Researcher: The target is a bacterial nucleotide-binding protein.

Target sequence: MITSVDTNIILDLLIPGEPFSESSKVLLDRHLAKGKLIICEVVFAELAAGFPTEEELGCFLADTGMKVVSSNDRALFLAGSRWAEYSRRSARSRLLCGKCGHAFEVSCPECGTILGKRLHVLADFLIGAHALVQADCLLSRDLGLYRTYFADLKVVNSI

Starting binder sequence: SEEELEKRVEEIMKTLVEKGDKEAYKKFKEIYDSLNPEEQEIFLRLLRHRTMKYYRKEGEFKAFQ

Predicted complex (target, then binder):
Amino acid sequence: MITSVDTNIILDLLIPGEPFSESSKVLLDRHLAKGKLIICEVVFAELAAGFPTEEELGCFLADTGMKVVSSNDRALFLAGSRWAEYSRRSARSRLLCGKCGHAFEVSCPECGTILGKRLHVLADFLIGAHALVQADCLLSRDLGLYRTYFADLKVVNSI
Amino acid sequence: SEEELEKRVEEIMKTLVEKGDKEAYKKFKEIYDSLNPEEQEIFLRLLRHRTMKYYRKEGEFKAFQ
């Protein structure tokens, strides 16, 4: 069994006593016992932001049994296809306040261009497509994007 | 400052060693909630790195025993 791991599962492990940390450890341990844990290059890059050296990140991955498996052309094409669907459906999105949910638009004070939209970073589509093509499931705490644009992907979460 | 945030991270690590996970997380939340968004980002980066080094030394990550 090949299990892909999202960044949020891994980051849960790195805050002492974090409420999701124990369930994330249990999930990772069970899936490693069933086969392999992999991460795509996008997850590797996101982790690298928190590590001072490549050696430290490499040691962490070795210690946890996670291996980097780069996205193949099929995964990359699929990511682009699902992202294009998202972009088409989101062409008229607005910014949402994270506190109260109020929708609003922002314009550039120099040129008046409207800047407000909800964006899902292409990174999430790359992670989802990599897992769908090159793994059997994805471990993640976030289901929102994957529920809509990767309904064919098995997502296992720690919640 | 980042130096000041590093001191707060070491307070959390001391609490973890001396009092355990629950108290360390409580200390973390207290500090985190007192910071602005820019400081929160820096603090999380420092804490996660420091926590990784501690757990690696303690063998916590060795193939999720």

Modeller: All the structures and effects here are predictions, with no experimental test behind them.

Researcher: What does Tyr25Lys do in the binder's second helix?

Modeller: It is predicted to be strongly deleterious. Tyr25 lies against a target loop, touching Ile15, Gly17, Glu18 and Pro19, and with lysine there the binder cannot be placed reliably. A flexible, charged chain is probably a poor substitute for a broad ring, even with a glutamate nearby. The starting design remains the parent.

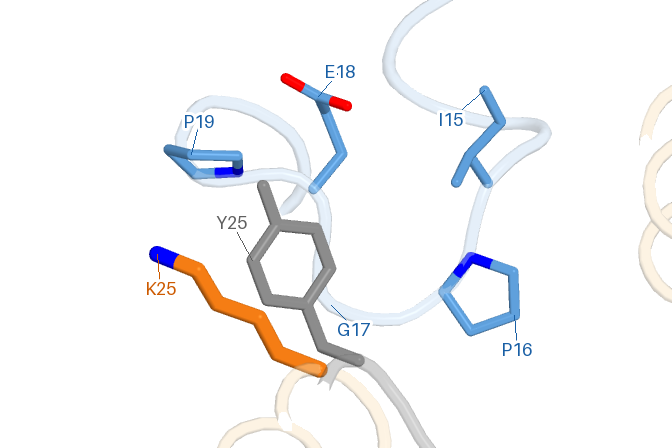
Tyr25Lys beside target residues Ile15 to Pro19, with the old side chain gray, the new one orange and the target's residues blue. Dashes in these pictures mark polar contacts in a single prediction; the text counts only contacts that most of the models share.

Researcher: What about His49Tyr/Glu60Tyr, in the third and fourth helices?

Modeller: Predicted affinity rises, and this variant becomes the parent. Tyr49 keeps the histidine's contacts with target Pro52 and Glu56, including the hydrogen bond to Glu56. Tyr60 rests against target Lys25, where the glutamate formed a salt bridge. The larger rings may bury more surface, but neither mutation can be credited separately.

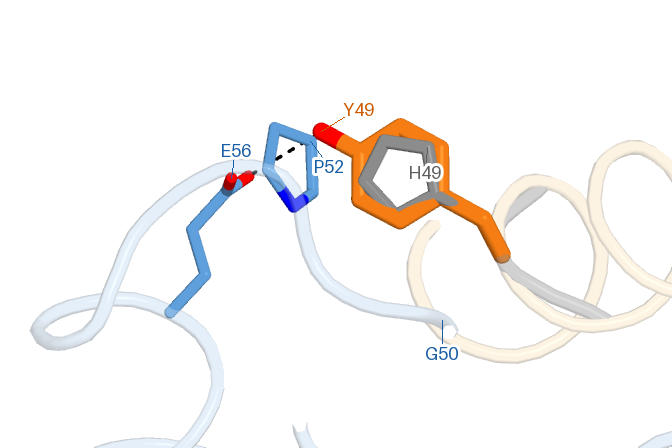
His49Tyr with target Gly50, Pro52 and Glu56.

Researcher: How does Leu16Ala fare in the first helix?

Modeller: It is predicted to bind more weakly, so leucine stays. Leu16 sits against target Pro16, which alanine hardly reaches. Other binder residues adjust their contacts along that loop, but apparently cannot make up for the lost nonpolar cover on the proline.

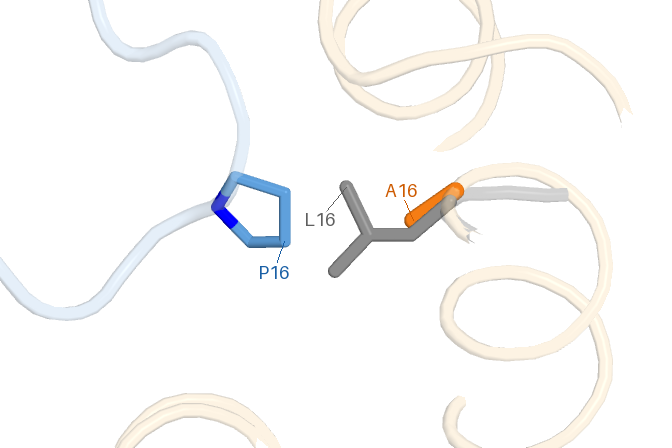
Leu16Ala next to target Pro16.

Researcher: And Tyr25Arg/Leu47Phe?

Modeller: Predicted affinity falls steeply, and the pair is dropped. In the parent, Tyr25 spans the target loop from Ile15 to Pro19, while binder Leu47 meets target Pro16 from the third helix. The variant has no dependable bound structure. Losing the tyrosine may be enough to explain that, though phenylalanine could also crowd the proline.

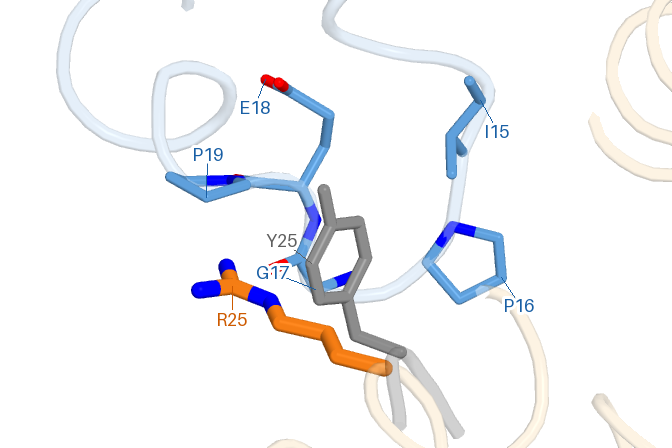
Tyr25Arg, overlaid on the parent's pose, with target Ile15 to Pro19.

Researcher: What happens with Arg45Ile/Arg48Asp/Tyr49Asp/Arg56Trp, all in the third helix?

Modeller: The set is predicted to be very harmful and is not kept. The parent's Arg45 touches target Gly50, and Arg48 lies on target Leu11, Leu14 and Ile15. Tyr49 hydrogen-bonds to target Glu56, and Arg56 pairs with target Asp63. The new contacts are too uncertain to describe, but removing three positive charges and adding two negative ones plausibly suits this partly greasy, partly acidic surface badly.

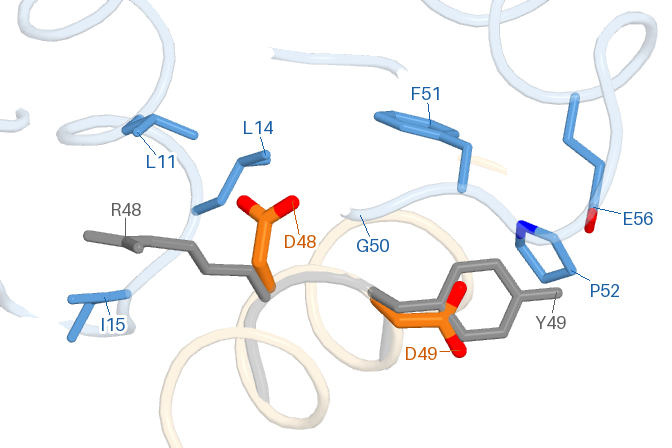
Arg48Asp/Tyr49Asp, overlaid on the parent's pose, near target Leu11, Leu14, Ile15, Pro52 and Glu56.

Researcher: What comes of Leu16Met/Tyr25Asn/Met52Leu/Arg56Leu?

Modeller: This variant is predicted to bind much more weakly, leaving the parent in place. Met16 still touches target Pro16. Asn25 hydrogen-bonds to target Glu18 and the Pro16 backbone, but gives up the ring's contacts with Ile15 and Pro19. Leu52 loses target Phe60, and although Leu56 reaches that ring, it cannot keep the salt bridge to target Asp63. The new polar contacts seem not to repay these losses, though the blame cannot be divided among the mutations.

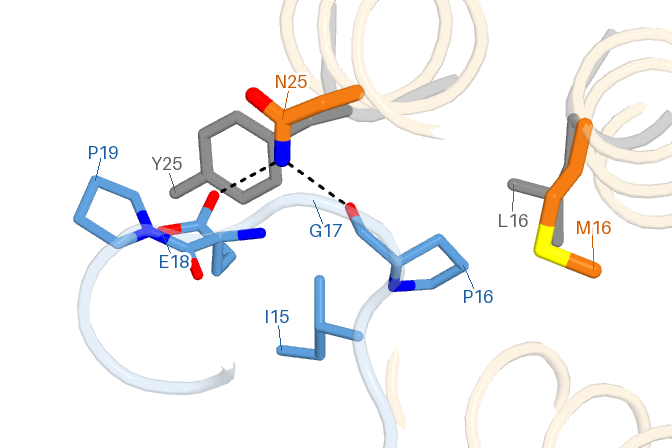
Tyr25Asn/Leu16Met along target Ile15 to Pro19.

Researcher: What is the effect of Asp21Leu/Thr51Phe?

Modeller: Predicted affinity drops sharply, so neither is carried forward. Asp21, in the second helix, touches target Gly17. Thr51, in the third, fits against target Leu14 and Pro16 and hydrogen-bonds to the Leu14 backbone. Phenylalanine cannot make that side-chain bond and may be too bulky, but with no trustworthy placement for the variant, this remains an inference.

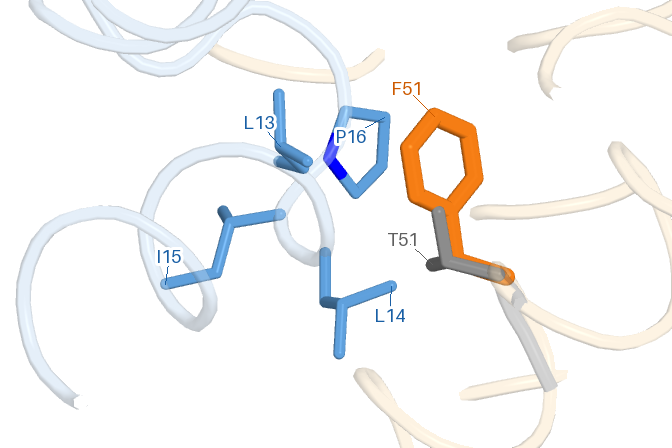
Thr51Phe with target Leu13 to Pro16.

Researcher: How about Tyr25Lys/Phe61Thr?

Modeller: The pair is predicted to be highly deleterious and is discarded. Binder Phe61, in the fourth helix, normally nestles among target Leu13, Leu14, Phe60, Asp63 and Thr64, a space threonine would probably underfill. No convincing complex emerges, but that is also true of Tyr25Lys alone, so the cost of Phe61Thr is unknown.

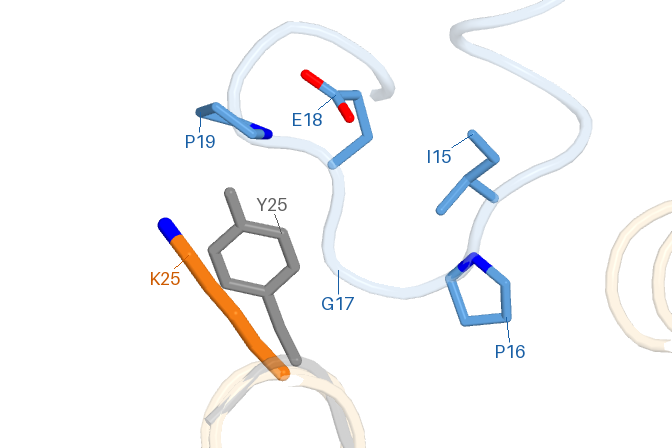
Tyr25Lys against target Ile15 to Pro19.

Researcher: And Tyr25Trp/Thr51Val/Arg56Glu/Lys62Tyr?

Modeller: Binding is predicted to be far weaker, and the parent stands. The binder's position becomes uncertain, so only the old contacts offer clues. Valine lacks the hydroxyl that bonds to the target's Leu14 backbone, and both Arg56 and Lys62 give up salt bridges to target Asp63. Tryptophan keeps position 25 aromatic, but cannot be judged amid those changes.

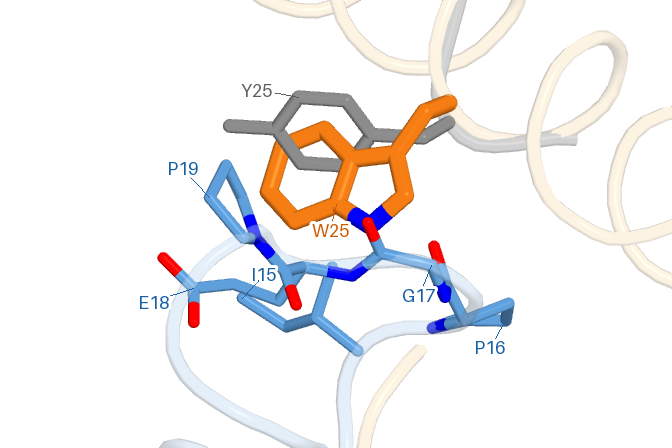
Tyr25Trp, overlaid on the parent's pose, beside target Ile15 to Pro19.

Researcher: What does Ala63Asp do in the fourth helix?

Modeller: It is predicted to be neutral, and the parent is unchanged. Alanine makes no lasting contact, and aspartate only grazes target Lys25 and Asp29, probably too lightly to matter.

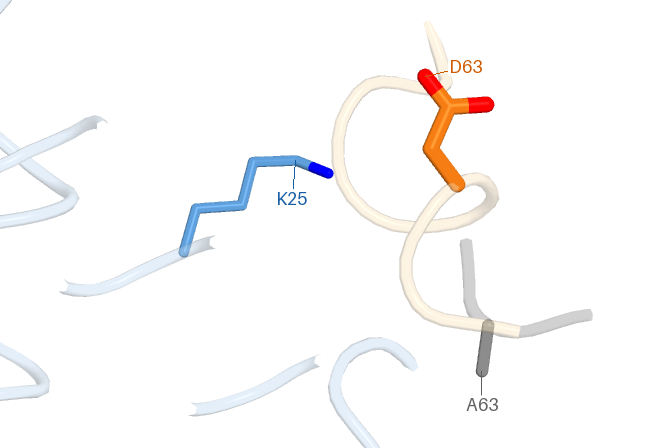
Ala63Asp near target Lys25, with the parent overlaid on the variant's pose.

Researcher: And Arg56Lys?

Modeller: Predicted affinity holds about level, and arginine stays. Lysine loses the contact with target Cys59 but preserves the salt bridge to target Asp63, suggesting that either positive side chain can serve.

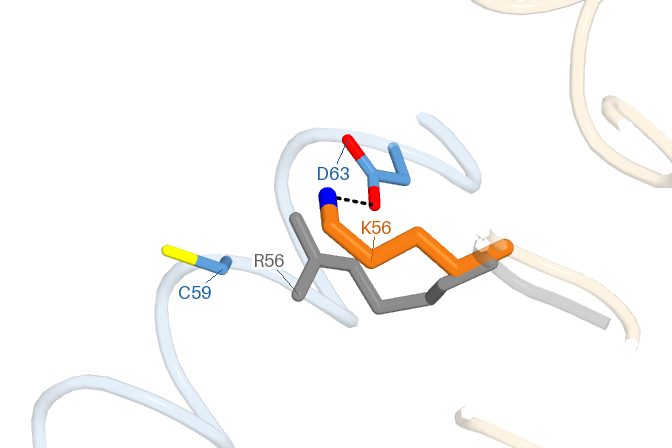
Arg56Lys with target Cys59 and Asp63.

Researcher: How does Ile12Val/Phe43Leu/Met52Tyr/Ala63Asp fare?

Modeller: The combination is predicted to be beneficial, and all four mutations pass into the new parent. Tyr52 gives up methionine's contact with target Leu14 but stays against Phe51 and Phe60, adding hydrogen bonds to the target's Phe60 backbone and Asp63. The binder's own Asp63 now forms a salt bridge with target Lys25, while Val12 and Leu43 make no persistent contact. Tyr52 is a plausible contributor, since it combines aromatic packing with polar bonds and Ala63Asp alone changes little, but no variant isolates it.

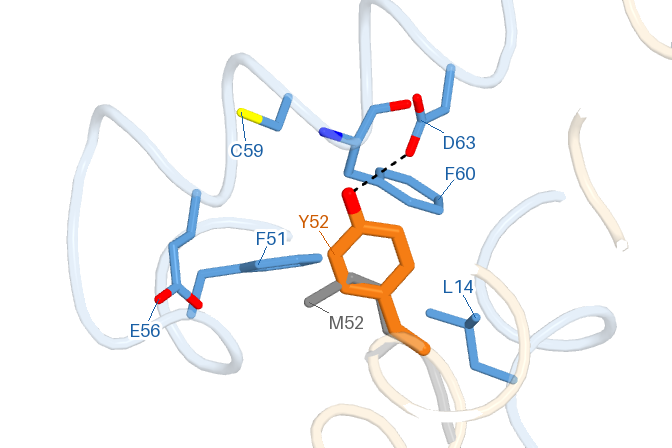
Met52Tyr among target Leu14, Phe51, Cys59, Phe60 and Asp63.

Researcher: What about Asp21Glu?

Modeller: It is predicted to be harmless but brings no gain, so it is not adopted. Aspartate rests on target Gly17, while the longer glutamate just brushes Pro16 and Gly17. The charge is conserved, and the exact fit here seems to matter little.

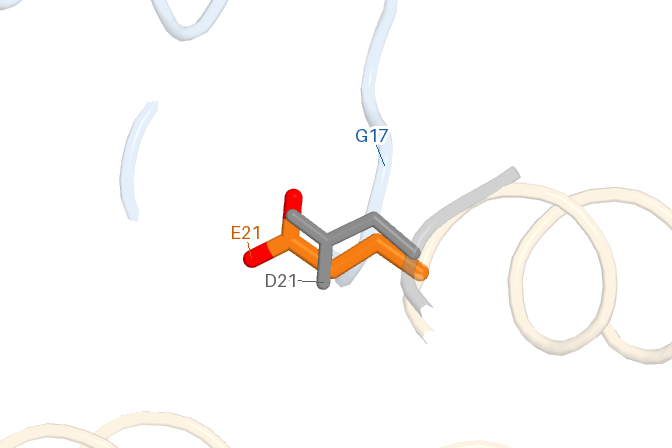
Asp21Glu beside target Gly17.

Researcher: What happens with Arg48Met?

Modeller: The variant is predicted to bind more tightly and becomes the parent. Methionine keeps arginine's contacts with target Leu11 and Leu14, leaves Ile15, and reaches the target's Leu47, Gly50 and Phe51. Binder Leu44 and Thr51 now touch target Ile15, and binder Val12 meets target Pro16 as Tyr25 loses it. The patch around position 48 is largely nonpolar, so a flexible, uncharged chain probably fills it without the cost of burying a charge.

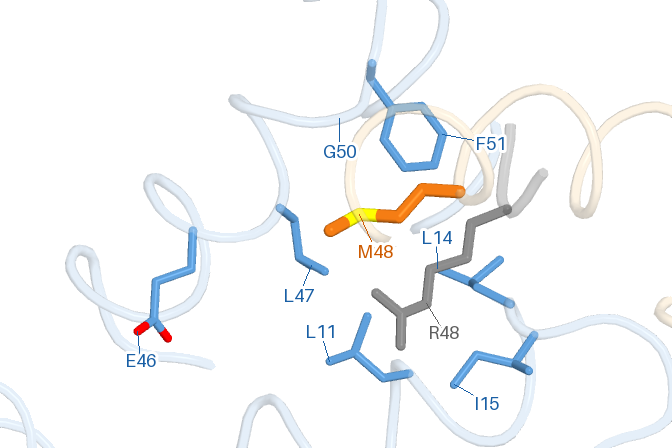
Arg48Met among target Leu11, Leu14, Ile15, Leu47, Gly50 and Phe51.

Researcher: And Arg45Leu/Met48Leu/Tyr52Trp/Tyr60Phe?

Modeller: Together they are predicted to be harmful, and none is kept. Leu45 spreads onto target Leu11, Leu47 and Gly50, but position 48 loses those same residues. Trp52 packs broadly and still bonds to target Asp63, yet lacks tyrosine's hydrogen bonds to the target backbone at Cys59 and Phe60. Binder Phe60 moves to target Pro19 and Phe20, forfeiting bonds to Ser21 and Lys25. The lost hydrogen bonds may outweigh the new packing, although the individual effects are unresolved.

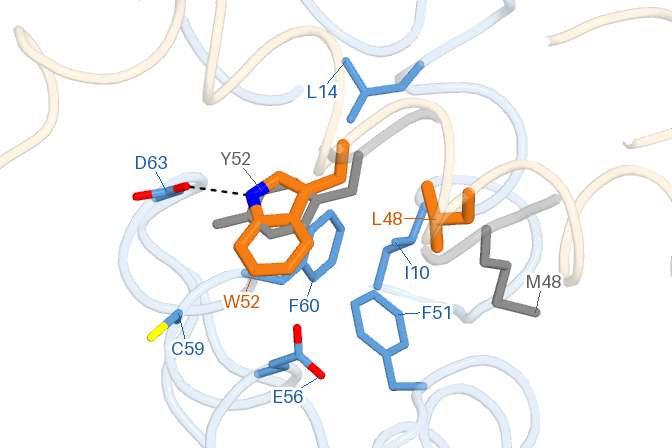
Tyr52Trp/Met48Leu with target Leu14, Phe51, Glu56, Cys59, Phe60 and Asp63.

Researcher: What does Arg45Thr do?

Modeller: Predicted affinity is essentially unchanged, and the parent is retained. Threonine touches target Ala49 just as arginine does, so neither length nor charge appears important here.

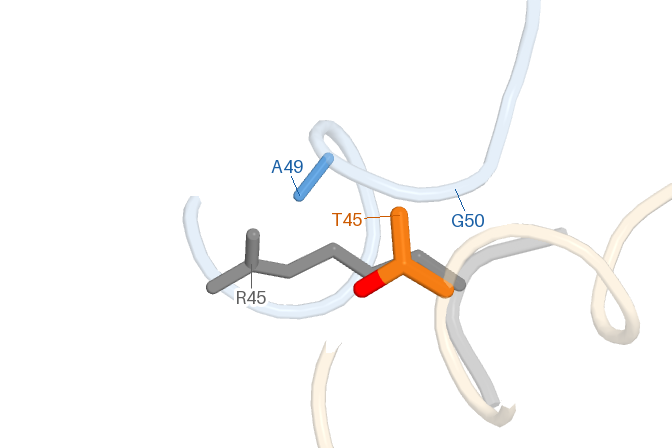
Arg45Thr next to target Ala49 and Gly50.

Researcher: Which design comes out best overall?

Modeller: The one carrying Ile12Val/Phe43Leu/Arg48Met/His49Tyr/Met52Tyr/Glu60Tyr/Ala63Asp. It is predicted to bind far more tightly than the starting design, and its interface is modelled with confidence.

Its sequence: SEEELEKRVEEVMKTLVEKGDKEAYKKFKEIYDSLNPEEQEILLRLLMYRTYKYYRKEGYFKDFQ

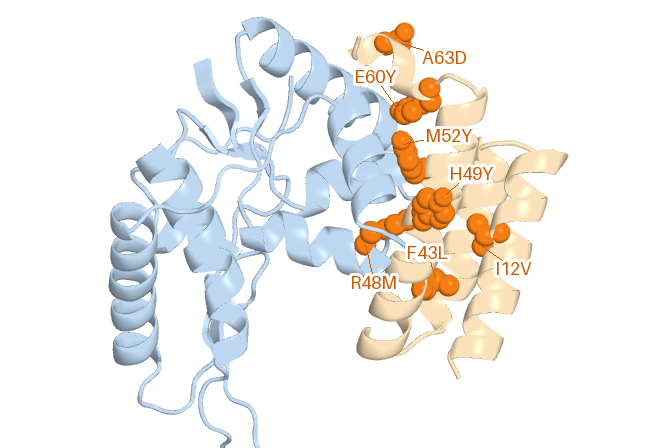
The final complex, with the target pale blue, the binder pale orange and side chains that differ from the start as orange spheres.

Researcher: So what does this target want from a binder?

Modeller: The predictions favor covering the target's Ile15 to Pro19 loop with tyrosine at binder position 25, leucine at 16 and a small hydrogen-bonding threonine at 51. They favor methionine at 48 for the nonpolar patch around target Leu11, Leu14 and Phe51. Tyrosines at 49, 52 and 60 supply both packing and hydrogen bonds, although their support, like that for Thr51, comes from combined mutations. Binder Phe61 and Phe64 add nonpolar contact with the target's helices, but neither is varied alone.

There is some freedom elsewhere in the binder: arginine or lysine at 56, either acid at 21, and arginine or threonine at 45. The predictions argue against replacing Tyr25 or shrinking Leu16 and, less directly, against bulk at 51, acids at 48, 49 or 56, and rings without a hydroxyl at 52 and 60.